# A minibinder against protein-L-isoaspartate O-methyltransferase

An arginine in one of the target's loops offered a binder two things at once: a long stem to lean on and a charged tip to pair with. That target was a bacterial protein-L-isoaspartate O-methyltransferase, an enzyme that helps repair damaged proteins.

Its sequence was: MIQYHLKARGIKNPHVLDAMRKVDRHLFVPPEYQKEAYYDGPIPIGFGQTISQPYIVAYMTEMLNPQPEDKVLEIGCGSGYQAAVFAEIVKEVYTIEIIKPLYERAQKTLQKLGYKNIYCKLGDGYEGWPEKAPFDIILFAAAPKERIPEPVISQLAKGGRLIAPVGEIYQQLVLITKDKTGSLHTKPLIPVRFVPLTGKGG

The 84-residue binder began as: MPKLSRSDRRLLEEFAEDTALIYLGEELGEDPNDPGLRRRIRRRARRVIRRMSDEELFELFRRAGGINPEDKEFRREVAEMLAR

Predicted starting complex, target first:
Amino acid sequence: MIQYHLKARGIKNPHVLDAMRKVDRHLFVPPEYQKEAYYDGPIPIGFGQTISQPYIVAYMTEMLNPQPEDKVLEIGCGSGYQAAVFAEIVKEVYTIEIIKPLYERAQKTLQKLGYKNIYCKLGDGYEGWPEKAPFDIILFAAAPKERIPEPVISQLAKGGRLIAPVGEIYQQLVLITKDKTGSLHTKPLIPVRFVPLTGKGG
Amino acid sequence: MPKLSRSDRRLLEEFAEDTALIYLGEELGEDPNDPGLRRRIRRRARRVIRRMSDEELFELFRRAGGINPEDKEFRREVAEMLAR
Repeated sequence: MIQYHLKARGIKNPHVLDAMRKVDRHLFVPPEYQKEAYYDGPIPIGFGQTISQPYIVAYMTEMLNPQPEDKVLEIGCGSGYQAAVFAEIVKEVYTIEIIKPLYERAQKTLQKLGYKNIYCKLGDGYEGWPEKAPFDIILFAAAPKERIPEPVISQLAKGGRLIAPVGEIYQQLVLITKDKTGSLHTKPLIPVRFVPLTGKGG
Repeated sequence: MPKLSRSDRRLLEEFAEDTALIYLGEELGEDPNDPGLRRRIRRRARRVIRRMSDEELFELFRRAGGINPEDKEFRREVAEMLAR
């Protein structure tokens, strides 16, 4: 059902499609929106935040080319849904949330669902998680103000991949890869509209 | 579809306003960073969006969240809605 819709829109990675099938999205949606959980769109989750459209979650995951041994940093845990999708594919997921009630709700949801490889932190996403760096994958689930924070970029491993929405009103996903020499390469992707990343800034 | 809380409704209205700015700004061929254009488009969009039912606004939000600026059908629908 959702997997077929994603394939029709061009999602091809069988591990991403399988993860999207296994993770029950309706369990990450507030009770009042449960019937809308599988509509192809974002849903409010409180506190001015949203759970991203299923297609966008799958697209971002696929563009990052996740591997079973990868270590992931997510900036903006939100509902915990994107973290759960990664947890079905990769070794470990570290996720940061600045909004305390969302942090607590996501942690409870993920623990109740049995995810043993997801680690949640209440913190400022602009700082990343240096104690656990480097990361093979970094995903921004909210749009940083002006640019991707340098402290977070510095936490990307060689061979690592980072995806972030960049821009104010007109936002575009960008994919950044770090090669073997440590050089960064940026590729613009599709236009998007994410909530702003809050915090002290970079 | 549930009745939207005040805060959820405001969130959805902001997304819809931004969607209108993106599509109409491009359609008019004007600088989207022009403060006068942005103010005119947002003011017009607010008049229409404020009169929407929660269900209508949620549907617009659902489609706007999957938005592709090259989606000509949705762009036409936004323009027609704001022409009211």

Every structure and outcome here came from a model's prediction of the interface, with nothing measured at the bench.

The arginine was target R193, met by F15 and D18 of the binder's first helix. That helix stretched from target Y33 to target I169 and Y170, while the third helix covered target P42 and its neighbours. Each design made three edits to the running best, initially the starting binder. Residues below are the binder's unless assigned to the target.

## The first helix and the nearby loops

Design 1 combined M1I, L11V and R38G. M1 had hydrogen-bonded through its backbone to target E36, L11 had rested on target G48, and R38 had grazed target E168 and I169. The predicted effect was strongly negative, and the model could not place the binder reliably. Glycine leaves backbone exposed, and leucine may have had just the reach to cover it, though the other edits could also have mattered.

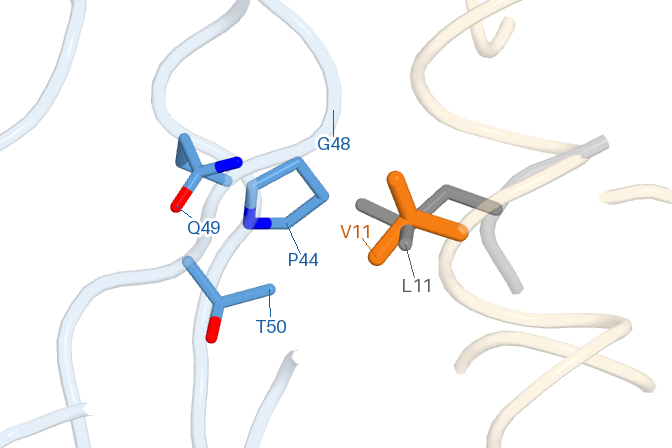
L11V is shown with the old side chain in gray, the new in orange, and target P44, G48, Q49 and T50 in blue. These views use one predicted model apiece and draw its polar contacts as dashes; the discussion ignores those that don't recur across predictions.

Design 2 tried L12K, L21M and N68L. L12 had brushed target P44, L21 had lain against target I169, and N68, in a loop, had no steady partner. This binder was predicted to bind far worse. Yet K12 packed against target P44, M21 added a backbone hydrogen bond to target Y170, and L68 paired backbones with target P191. M1's bond to target E36 and P69's contact with target P191 disappeared, but the contacts did not explain so large a drop.

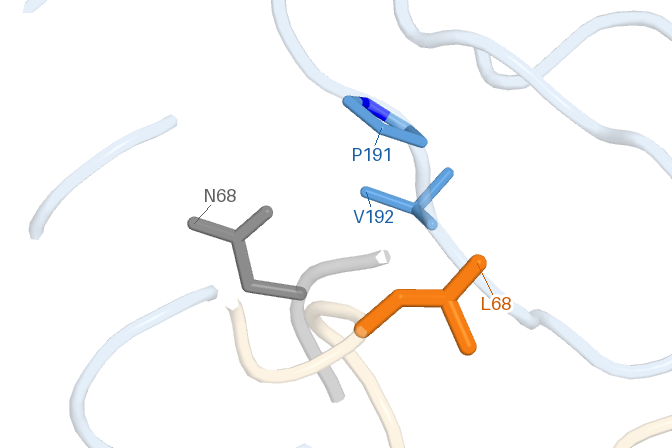
N68L appears beside target P191 and V192.

In design 3 came L11F, over target G48, R42A, at the fringe of target I169, and F58K, where a third-helix ring had met target Y33 and E36. By the model, the result was much less likely to bind, and no dependable arrangement emerged. Phenylalanine may have fitted leucine's space poorly, or lysine may have been no substitute for the ring at 58.

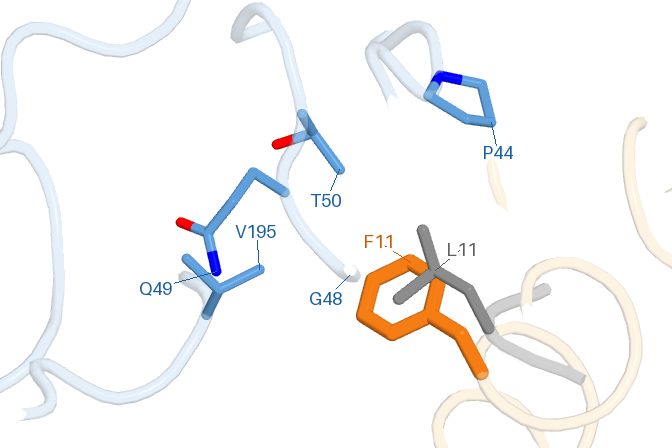
L11F is drawn with target P44, G48, Q49, T50 and V195.

Design 4 brought L11G, I22V and P69E. L11 had covered target G48, I22 target I169 and Y170, and P69 target P191. The set was expected to reduce affinity sharply, leaving the binder's position uncertain. All three edits removed nonpolar surface, and glycine may also have loosened the helix.

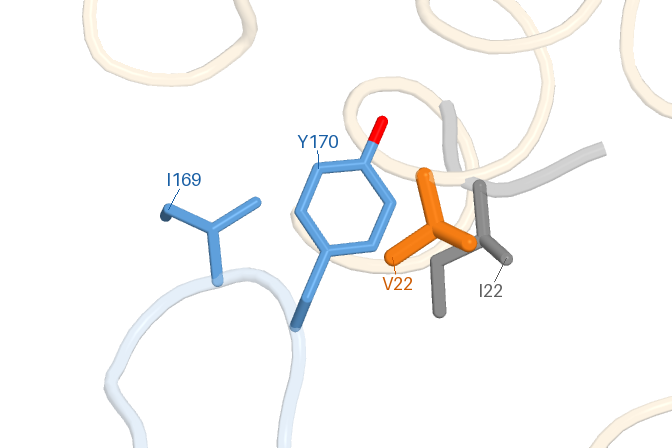
I22V is shown near target I169 and Y170.

Design 5 repeated I22V, beside target I169 and Y170, with M1K at the contact with target E36 and N68S at an unengaged loop position. It was predicted to bind worse. The binder shifted, K1 found no steady partner, and V22 kept target Y170 but lost target I169. Valine was perhaps too short to span both.

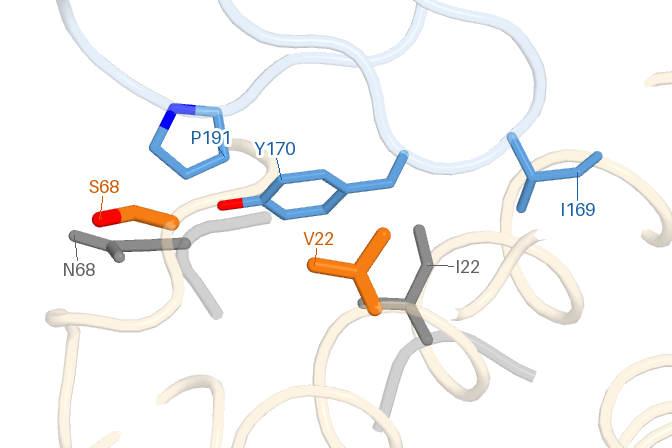
I22V and N68S appear with target I169, Y170 and P191.

Design 6 introduced S7E, L21I and N33D. Of the old residues, only L21 had a steady contact, with target I169. The predicted effect was positive, and all three edits entered the running best. E7 lay against target F47 and hydrogen-bonded to its backbone, plausibly because glutamate reaches farther than serine. I21 stayed on target I169, and D33 skimmed target Y170. Target R193 traded its salt bridge with D18 for hydrogen bonds to T19 and the backbone of F15, so the benefit may have had several sources.

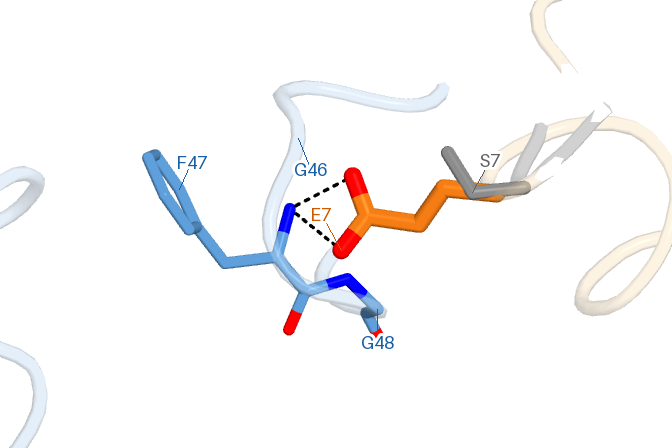
S7E is drawn beside target G46, F47 and G48.

## The third helix and the patch around target P42

Design 7 made L4M, E7Q and F61W. L4 had touched target Y33, E7 had bonded to target F47, and F61 had sat on target P42 and P44. The combination was predicted to be highly deleterious. M4 kept its partner, but Q7 lost the hydrogen bond, W61 held only target P42, and the bonds from F15 and T19 to target R193 vanished. A carboxylate probably suited the target backbone better than an amide, and the larger ring may have displaced the binder.

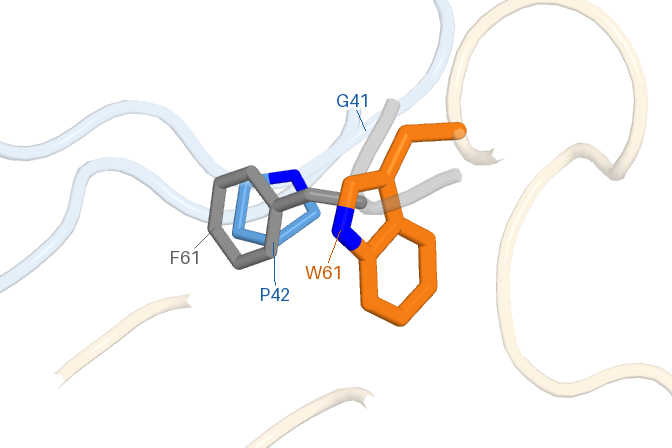
F61W is shown with target G41 and P42, the old binder laid onto the new pose.

Design 8 visited the same patch with L4V, F58Y and F61Y, whose old side chains together had covered target Y33, E36, P42 and P44. Much worse binding was predicted, with no trustworthy pose. A tyrosine hydroxyl is costly to bury without a partner, which may have hurt, as may the shorter side chain at 4.

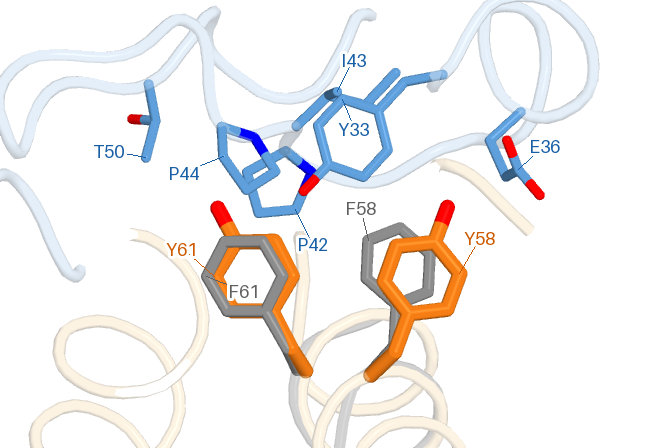
F61Y and F58Y, laid onto the earlier design's pose, appear with target Y33, E36, P42, I43, P44 and T50.

Design 9 carried E14R, M52L and N68G. Neither E14 nor M52 had engaged the target, and N68 had only brushed target R9, D40 and Q53. The edits were predicted to be neutral and were not kept. G68 still grazed target R9 and the other two stayed clear, so there was apparently little to lose.

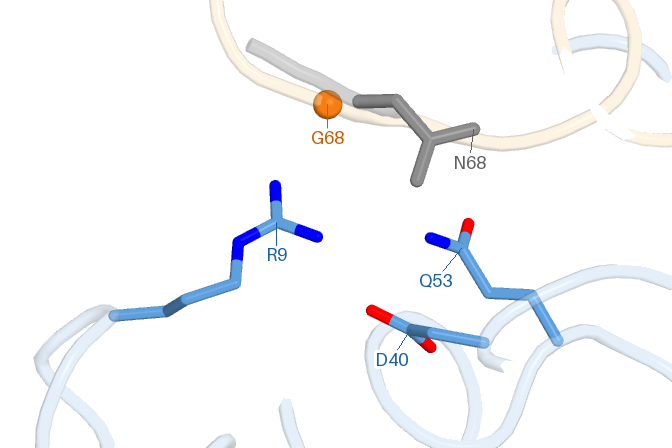
N68G is drawn near target R9, D40 and Q53.

Design 10 used E14R again, with G65N and I67P. E14 had no partner, and G65, in the third helix, had skimmed target P42 and R193. In the following loop, I67 had made backbone hydrogen bonds to target R9 and Q53 and nestled among target Y55, I56, I190 and V192. These edits were expected to enhance affinity, and they were carried forward. N65 now rested on target P42 and P67 on target Y39, while I22 bonded to target Y170. Asparagine may have filled a gap and proline stiffened the loop. R14 made no steady contact, though no edit was tested alone.

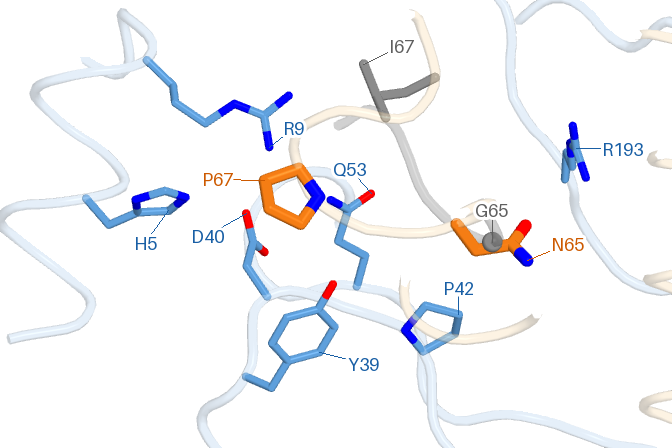
I67P and G65N are shown with target H5, R9, Y39, D40, P42, Q53 and R193, the old binder laid onto the new pose.

## The outer positions and the polar contacts

Design 11 placed R44K in the second helix and K72P and A83R in the fourth, all at positions without steady target contact. The predicted effect was negative. The new residues also stayed clear, but I22 lost its bond to target Y170, and R62 its salt bridge to target E36 and bond to target Y39. The cause was presumably indirect, perhaps proline disturbing its helix.

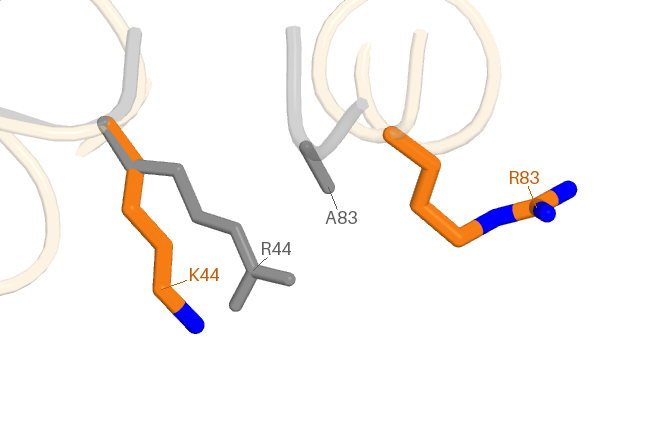
R44K and A83R are shown, with no target residue close enough to draw.

Design 12 applied D8V, P32I and G66N. D8 had hydrogen-bonded to target Y33 and touched target P44, close to the like charge of target E32. P32 had leaned on target Y170, and G66's backbone had bonded to target Q53. The model judged this binder far less likely to bind and settled on no pose. Any relief of charge repulsion was seemingly outweighed by losing aspartate's hydrogen bond or reshaping the loops.

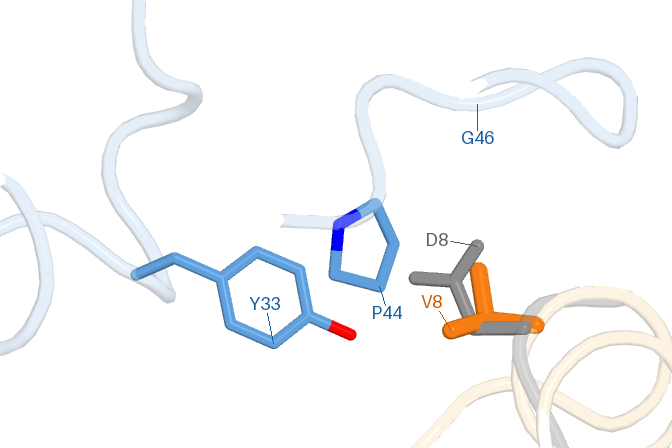
D8V, laid onto the earlier design's pose, appears with target Y33, P44 and G46.

Design 13 comprised L24Q in the first helix, L37F in the second and P69K in a loop, none at a steady contact in the running best. It was predicted to bind better and became the running best. K69 just reached target Q53 and P191, Q24 and F37 stayed off the target, and I22 and P32 let go of target Y170. These contacts did not explain the gain.

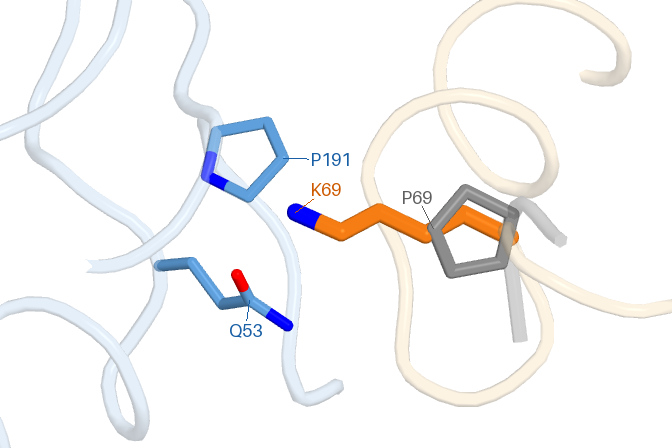
P69K is drawn near target Q53 and P191.

Design 14 made E7D, D8G and R38K. E7 had bonded to target F47 and D8 to target Y33, while R38 had formed a salt bridge with target E168 and lain along target I169. A large reduction in affinity was expected. D7 bonded to the backbone of target F47 and G48, and K38 preserved arginine's contacts, but G8 held nothing and R62 lost its salt bridge. Removing D8 was therefore the likeliest cause, though it was not isolated.

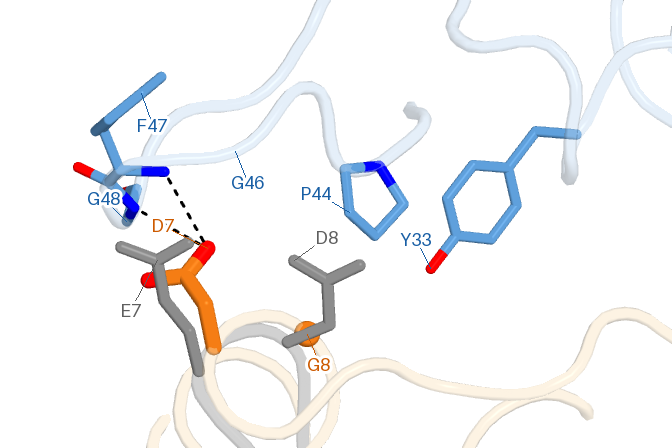
E7D and D8G appear with target Y33, P44, G46, F47 and G48.

Design 15 joined R38K, at the salt bridge to target E168, with F58D and N65E. F58 had covered target Y33 and E36, and N65 target P42. The edits were predicted to be severely deleterious, and the binder had no reliable placement. Aspartate removed a ring and may have repelled target E36, while glutamate may have been uncomfortable near target D40.

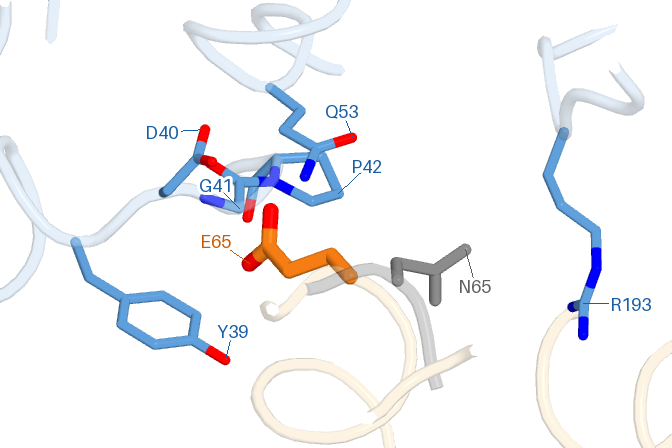
N65E, laid onto the earlier design's pose, is shown with target Y39, D40, G41, P42, Q53 and R193.

## The whole interface

The overall best was design 13: MPKLSREDRRLLERFAEDTAIIYQGEELGEDPDDPGFRRRIRRRARRVIRRMSDEELFELFRRANGPNKEDKEFRREVAEMLAR

It carried S7E, E14R, L21I, L24Q, N33D, L37F, G65N, I67P and P69K. Its interface was modelled with confidence, and it was predicted to bind far better than the start.

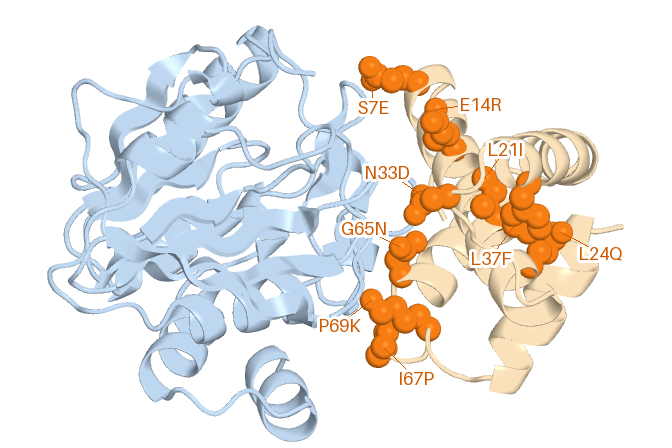
The final complex is shown with the target pale blue, the binder pale orange, and side chains that differ from the start as orange spheres.

Since edits always came in groups, each preference remained an inference. Along the first helix, the predictions favored a carboxylate at 7 for the backbone of target F47, aspartate at 8 for target Y33, and leucine at 11 over target P44 and G48. They favored surrounding target R193 with an aromatic ring at 15, a hydroxyl at 19 and isoleucine at 22, with a nonpolar residue at 21 on target I169 and a positive charge at 38 for target E168.

Around the third helix, they favored phenylalanines at 58 and 61 for target Y33 and P42, arginine at 62 for target E36, and asparagine at 65 with proline at 67 against target P42 and Y39. They went against designs that resized L11, shortened I22, removed D8, or replaced either third-helix phenylalanine with something charged, hydroxyl-bearing or larger.